# Reading a nanobody's interface with Cas2

The starting design is a 122-residue nanobody that lies across the beta strands of the CRISPR-associated endonuclease Cas2 from Bacteroides, touching it with all three of its CDR loops. The structures and outcomes described here all come from computation, and none has been measured in the lab.

Target sequence: MYILITYDVDTTSKEGVRRLRCVAKACMDYGQRVQNSVFECKVTEAQYCLLKERIKSLIDMSLDSIRFYVLSKNENNRVEVVGVETAYKINDALII

Starting nanobody: QVQLQESGGGLVQPGGSLTLSCAASGYTNQVISQGWFRQAPGKENEGVAAIEVVIGAPTYADSVKGRFTISRDNAKDTVYLRMNSLKPEDTAIYYCASRELDLDVGFEYQYWGQGTQVTVSS

Modelled complex:
């Protein structure tokens, strides 16, 4: 699976900078950093589930937002959101 | 087959501006990244700017931040590099590059244009 990850975190605080560093380290086990808070990963379904649980434990669920753009060659591109606005898992397919 | 065609290079005075364009065709998969690289005489190829296509996120080399802007026209499948406040050290051949979604290879750019010369000289 190919995953693009965007992490919305306030880095004006020391805690936010630390959380970003920890999330970046987790993502770079499976890929690379595209921007300061944007990552790309190649994972199996099992690795994706483990990565999501690891990221949930690293972020502040009440302050932070993270988006997982799941891309495939055939269809069924999807966006999964963790943190702020987690109810946002409707028909947000990537059309392209 | 994927083809990339650069245009917009030329001779310009220090402090001047140029806009490079790269027309692309022949993608069969989701385009993930498009970017610009440059190679000055006697120097190694270096990244200048790239755009992550899915979310439209740009990245710039430190040497060009605030002077160069990368953008993309999805309808024309074209990527642009607007270069302002040009300096003699920006003189190089500029190459367009792109990467499609490919689960079997790494994160390297797969497709490259032939390059366009940019010369900044008085």
């Amino acid at each position: 699976m190919y995953i693009l990850i965007t992490y919305d975190v306030d880095t004006t605080s020391k805690e936010g900078v630390r959380r970003l560093r920890c999330v970046a380290k987790a993502c770079m086990d499976y890929g690379q950093r595209v921007q300061n808070s944007v990552f790309e990963c190649k994972v199996t379904e099992a690795q994706y589930c483990l990565l999501k649980e690891r990221i949930k434990s690293l972020i502040d669920m009440s302050l932070d937002s993270i988006r997982f753009y799941v891309l495939s060659k055939n269809e069924n591109n999807r966006v999964e959101v963790v943190g702020v606005e987690t109810a946002y898992k409707i028909n947000d397919a990537l059309i392209i | 087959q994927v083809q990339l065609q650069e245009s917009g290079g030329g001779l310009v005075q220090p402090g001047g501006s140029l806009t490079l364009s790269c027309a692309a065709s022949g993608y069969t998969n989701q385009v993930i990244s498009q970017g610009w690289f440059r190679q000055a005489p006697g120097k190694e190829n270096e990244g200048v700017a790239a755009i992550e296509v899915v979310i439209g996120a740009p990245t710039y080399a430190d040497s060009v931040k605030g002077r160069f802007t990368i953008s993309r026209d999805n309808a024309k499948d074209t990527v642009y590099l607007r270069m302002n406040s040009l300096k003699p050290e920006d003189t190089a051949i500029y190459y367009c590059a792109s990467r499609e979604l490919d689960l079997d290879v790494g994160f390297e750019y797969q497709y490259w244009g032939q390059g366009t010369q940019v010369t900044v000289s008085s």

Residues are numbered sequentially along each chain, without an antibody numbering scheme. The binder's CDR1 touches target Y2 and I96. CDR2 covers a largely hydrophobic patch that includes target L4, V34 and Y69, while CDR3 reaches target Y2, the E40 to K42 strand and the L71 to K73 loop.

Each candidate carries one or more mutations in the nanobody and is compared with the parent, the best design so far.

## The strand face

What happens with F to Y at position 107? This CDR3 ring rests against target Y2, G31, Q32, E40, C41 and K42.

Result: The mutation is predicted to weaken binding, and the candidate has no reliable pose. Tyrosine adds only a hydroxyl, so the site may lack room or a partner for a polar tip.

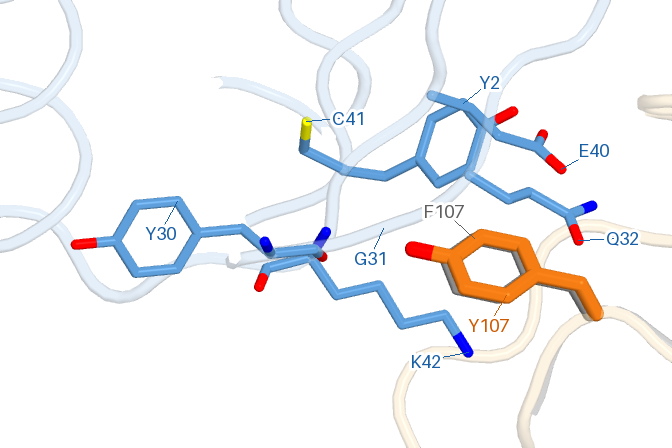
F to Y at 107, overlaid on the parent's pose, with the old side chain gray, the new one orange and target residues, including Y2, Q32 and E40, blue. Dashes in these pictures mark polar contacts in a single prediction; the text follows the consensus of the predictions, so the two can differ.

How do I to Y at position 32, T to I at 59 and G to D at 106 fare together? Binder I32 touches target Y2, while T59 and G106 form hydrogen bonds involving target V34 and K42, respectively.

Result: Affinity is expected to fall sharply, and the pose is uncertain. Isoleucine lacks threonine's hydroxyl and aspartate restricts a backbone more than glycine does, but no one mutation can be blamed.

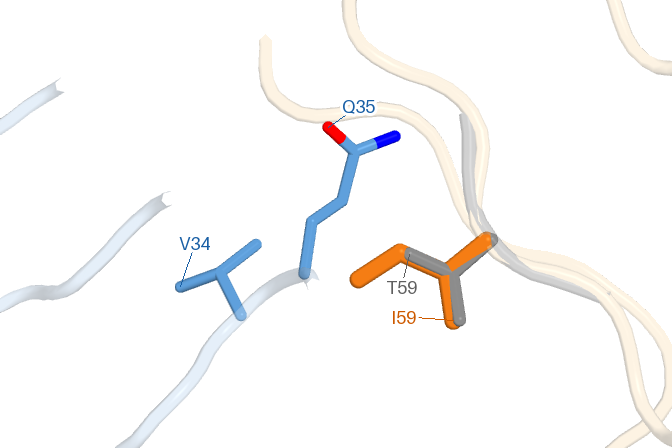
T to I at 59, overlaid on the parent's pose, beside target V34 and Q35.

What about R to H at position 99? The arginine forms a salt bridge with target E40.

Result: This single mutation is predicted to weaken binding greatly, leaving no dependable pose. Histidine is shorter and mostly uncharged at neutral pH, so it probably cannot replace the bridge.

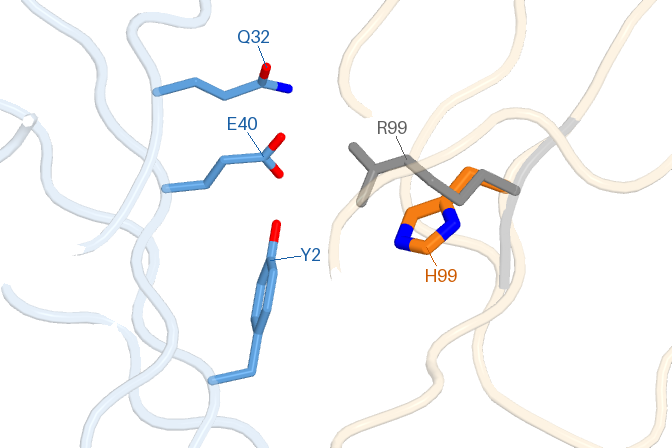
R to H at 99, overlaid on the parent's pose, near target Y2, Q32 and E40.

What if R to H at position 99 comes with A to Y at 57 and D to V at 102? Besides the E40 bridge, these positions supply A57's contact with target Q35 and D102's backbone hydrogen bond to target K42.

Result: A large loss of affinity is expected, with no clear placement on the target. The histidine could account for that alone, so we learn little about its companions.

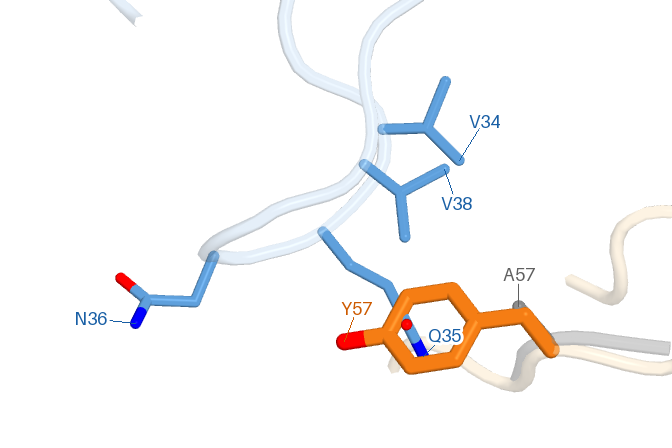
A to Y at 57, overlaid on the parent's pose, near target V34, Q35 and V38.

How does the binder take V to W at position 54, R to Y at 99 and G to Y at 106? V54 lies against target L4, L71 and L94, R99 pairs with target E40, and G106 bonds to target K42.

Result: Predicted binding is much weaker, and the pose is unresolved. Losing the salt bridge is a plausible cause, though the new rings may also crowd the interface.

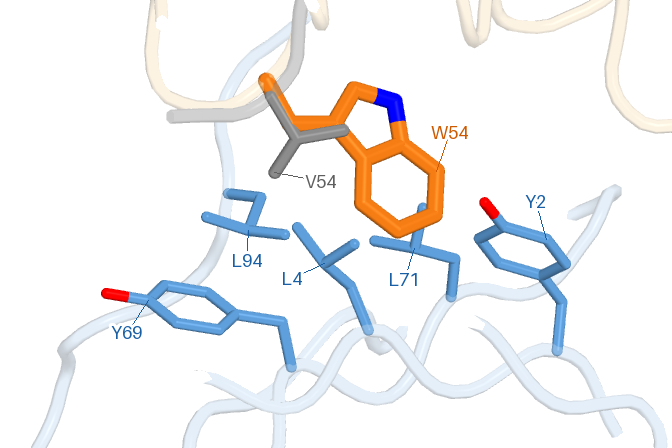
V to W at 54, overlaid on the parent's pose, among target L4, Y69, L71 and L94.

## The L4 patch and the L71 loop

What does E to F at position 52 do? This CDR2 glutamate sits against target L4 and V34.

Result: The mutation is predicted to strengthen binding, and this candidate becomes the parent. F52 keeps both contacts and also touches target E40. The likely benefit is that a nonpolar ring replaces a charge on a hydrophobic patch, close to an acidic target residue.

The binder's other contacts shift too. Q30 gains target L71, and T59 exchanges its hydrogen bond to target V34 for packing against Q35. V54 loses target L4, and I55 loses target V38.

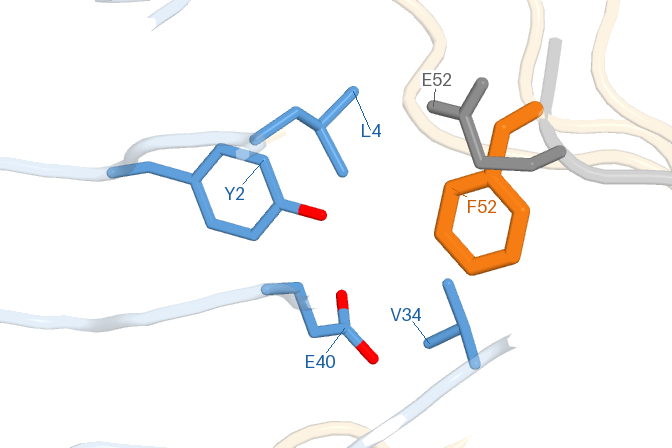
E to F at 52, with target Y2, L4, V34 and E40.

What comes of Q to W at position 30? In the current parent, this CDR1 glutamine touches target L71 and E75, and hydrogen bonds to target N77 and the backbones of S72 and K73.

Result: Tryptophan is expected to reduce affinity. It keeps the S72 bond but only leans against N77, and the other contacts go, although binder V54 picks up target Y69. A slender amide probably serves this polar loop better than a bulky ring.

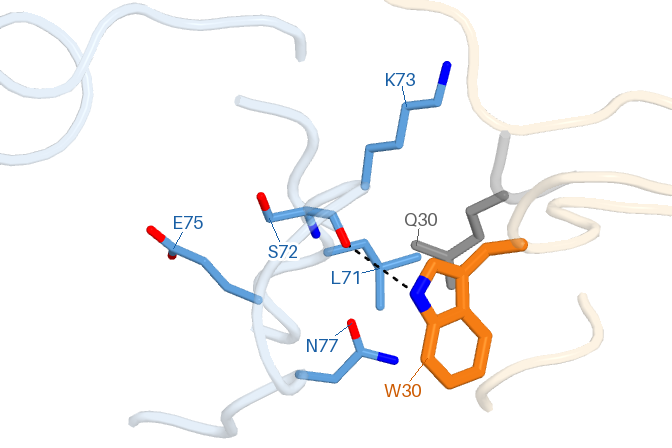
Q to W at 30, beside target L71, S72, K73, E75 and N77.

Does L to I at position 101 matter? The leucine contacts target Y2, L71, S72 and K73.

Result: Predicted binding is essentially unchanged, and the parent stays. I101 holds the loop contacts but gives up target Y2, while binder Q30 loses target L71. Either isomer seems to provide enough nonpolar surface.

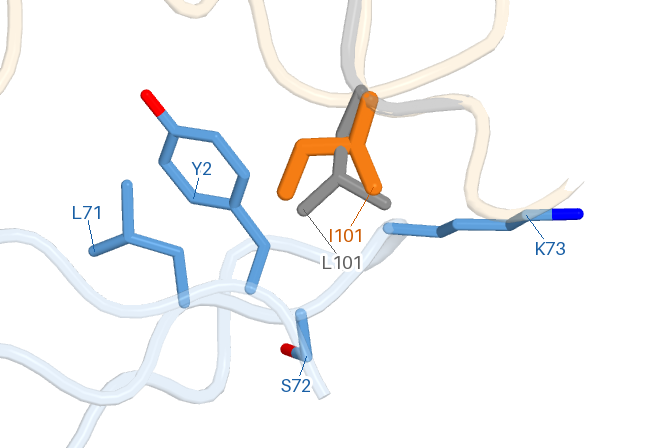
L to I at 101, with target Y2, L71, S72 and K73.

## The Q32 site and the L71 edge

What follows from F to Q at position 107? The ring spans target Y2, G31, Q32 and the E40 to K42 strand.

Result: Glutamine is predicted to weaken binding severely, and no trustworthy pose emerges. A flexible, polar side chain is probably a poor substitute for a broad, flat packing surface.

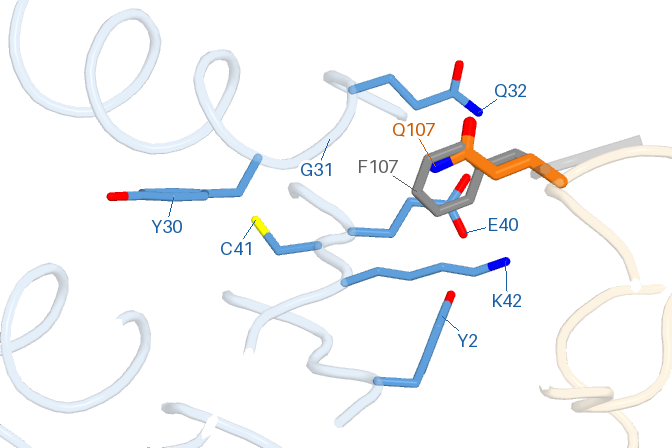
F to Q at 107, overlaid on the parent's pose, near target Y2, Q32, E40 and K42.

And V to T at position 54? In this parent, the valine touches only target L71.

Result: Expected affinity stays about level, so the mutation is not kept. Threonine has nearly the same shape and retains the L71 contact, suggesting that this spot tolerates some polarity.

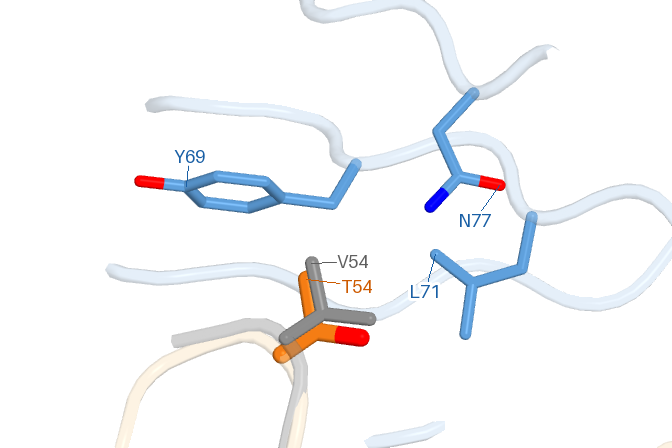
V to T at 54, near target Y69, L71 and N77.

What is the effect of F to G at position 107? This removes the side chain that lies between target Y2, Q32 and the E40 to K42 strand.

Result: The candidate is expected to lose much of its affinity, and its pose is in doubt. Glycine likely leaves the site empty and loosens CDR3.

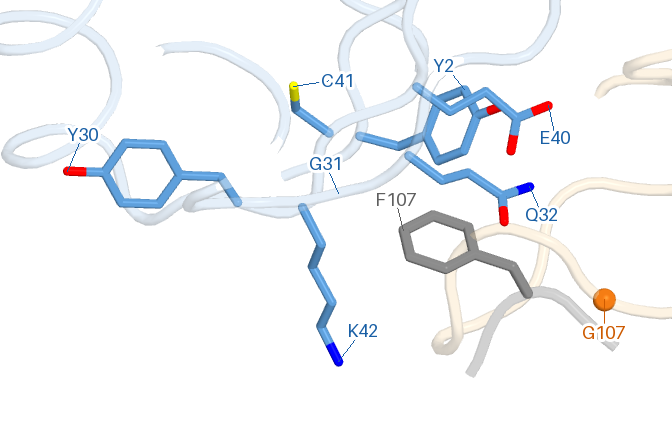
F to G at 107, with target Y2, Q32, E40 and K42.

## Where CDR1 and CDR3 meet the target

How do N to G at position 29, L to F at 103 and F to Y at 107 combine? N29 touches target K73, L103 covers target M1 and Y2, and F107 fills the site by target Q32.

Result: Together they are predicted to weaken binding markedly, without a settled pose. Tyrosine at 107 was already unfavorable in the starting design, and the other mutations may add to the cost.

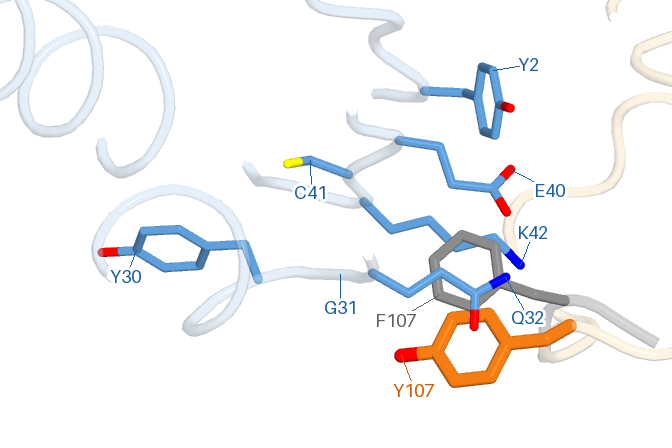
F to Y at 107, overlaid on the parent's pose, near target Y2, Q32, E40 and K42.

What about N to K at position 29, Q to G at 30 and L to V at 101? All three original residues contact target K73, with binder Q30 also bonding to target S72 and N77.

Result: Expected affinity drops steeply, and the binder cannot be placed with confidence. Glycine removes the amide, valine shortens a packing side chain and lysine brings positive charge near target K73. Any of these could contribute.

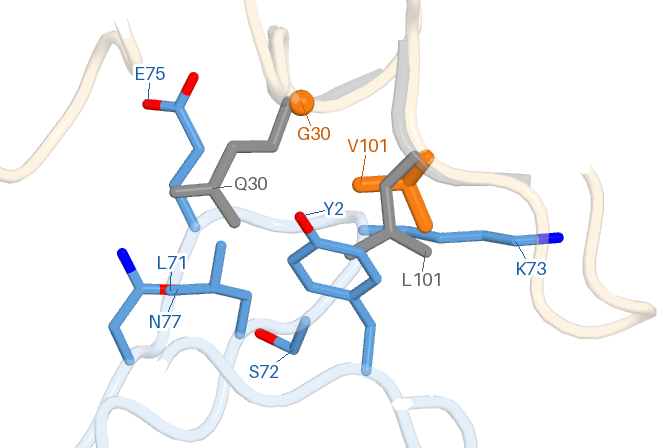
L to V at 101 and Q to G at 30, overlaid on the parent's pose, along target L71, S72, K73 and N77.

## The Q35 edge and the surrounding loops

What happens with A to V at position 57, P to R at 58 and Y to W at 109? A57 grazes target Q35, P58 hydrogen bonds to it through the backbone, and Y109 has no consistent target contact.

Result: This set is expected to enhance affinity, and all three mutations pass into the new parent. V57 brushes target Q35 and V38, R58 keeps the backbone bond, and W109 still makes no lasting contact. Such small differences do not explain the gain or show which mutation supplies it.

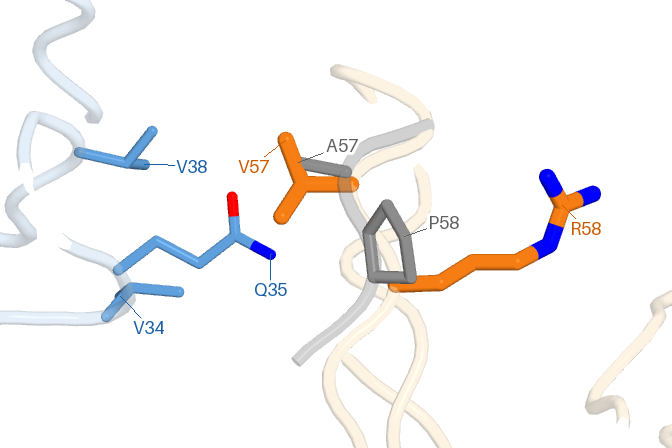
A to V at 57 and P to R at 58, beside target V34, Q35 and V38.

How does this parent respond to V to R at position 57, L to F at 103 and F to G at 107? V57 lightly touches target Q35 and V38, L103 meets target M1 and Y2, and F107 occupies the site by target Q32.

Result: Binding is predicted to be far weaker, with no convincing pose. Removing the ring at 107 was very costly alone and probably is here too.

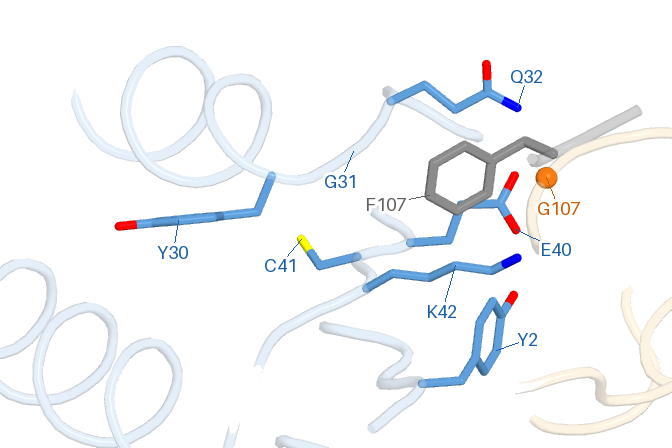
F to G at 107, overlaid on the parent's pose, near target Y2, Q32, E40 and K42.

What do Q to K at position 30, I to V at 55 and L to I at 103 do? Q30 bonds to target S72 and N77 and touches E75. I55 rests on target L4 and Y69, and L103 on target M1 and Y2.

Result: They are expected to reduce affinity substantially, and the pose is unreliable. Lysine cannot accept hydrogen bonds as glutamine can, but altered packing at 55 or 103 could matter as well.

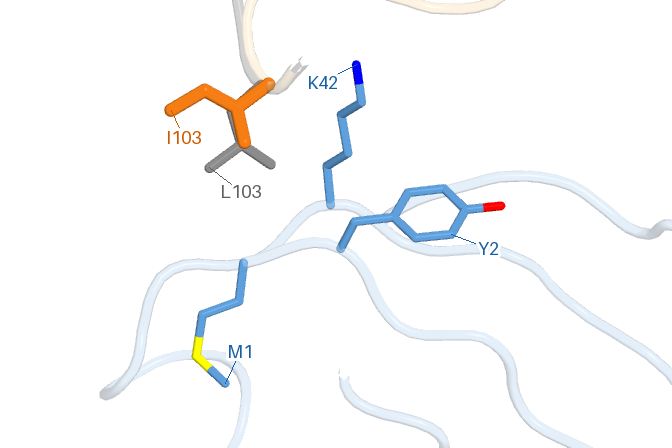
L to I at 103, overlaid on the parent's pose, with target M1, Y2 and K42.

What if CDR3 takes R to T at position 99, D to S at 102 and L to G at 103? These residues bridge to target E40, bond to target K42 and cover target M1 and Y2, respectively.

Result: A major weakening of binding is predicted, and the pose is again unclear. Like the other replacements at 99, threonine cannot offer a long, charged side chain, though its share of the loss is not isolated.

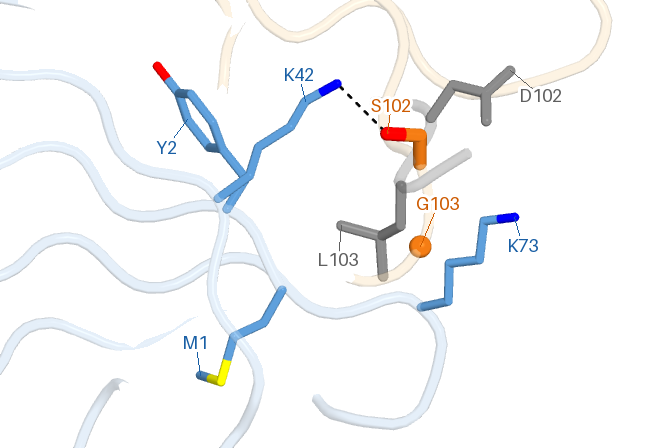
L to G at 103 and D to S at 102, near target M1, Y2, K42 and K73.

Where do T to E at position 28, V to A at 54 and L to I at 101 lead? T28 has no stable target contact, V54 touches target L71, and L101 meets target Y2 and the L71 to K73 loop.

Result: The combination is predicted to strengthen binding, and all three mutations are kept. E28 makes no regular contact, A54 still touches target L71, and I101 keeps the loop but loses target Y2. Binder Q30 now packs against target K73 and forms a backbone hydrogen bond with it, which may help. Isoleucine at 101 was neutral in an earlier parent, and the gain cannot be assigned to one mutation.

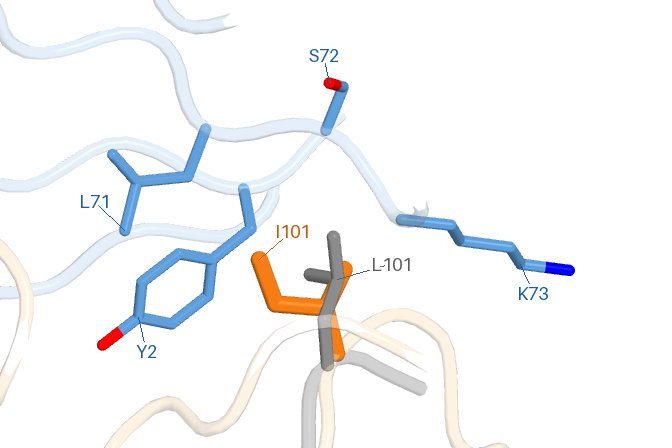
L to I at 101, with target Y2, L71, S72 and K73.

## What this Cas2 surface asks of a binder

That last candidate is the best overall, with a confidently modelled interface and far stronger predicted binding than the start. It carries E28, F52, A54, V57, R58, I101 and W109.

Final nanobody: QVQLQESGGGLVQPGGSLTLSCAASGYENQVISQGWFRQAPGKENEGVAAIFVAIGVRTYADSVKGRFTISRDNAKDTVYLRMNSLKPEDTAIYYCASREIDLDVGFEWQYWGQGTQVTVSS

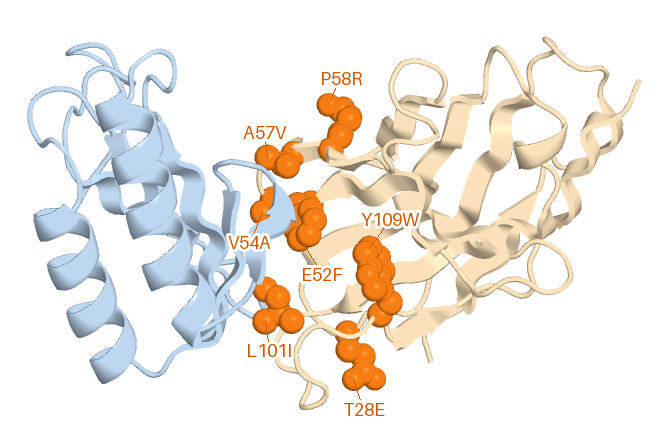
The final complex, with the target pale blue, the binder pale orange and the side chains that differ from the start as orange spheres.

The predictions favor a binder built around phenylalanine at 107, in the site formed by target Y2, Q32 and the E40 to K42 strand, and arginine at 99, paired with target E40. They also favor a hydrophobic ring at 52 over target L4 and V34, and glutamine at 30 to hydrogen bond with the target's S72 to N77 loop.

There is more freedom around target L71, where leucine or isoleucine serves at binder position 101 and small side chains fit at 54. Binder position 58 holds target Q35 through its backbone with either proline or arginine. The mutations at 28, 57, 58 and 109 appear only in groups, so their individual value is unknown.

The predictions argue against a negative charge at 52, a bulky ring at 30, giving up the salt bridge at 99, and shrinking or adding polarity to the side chain at 107, even by a single hydroxyl.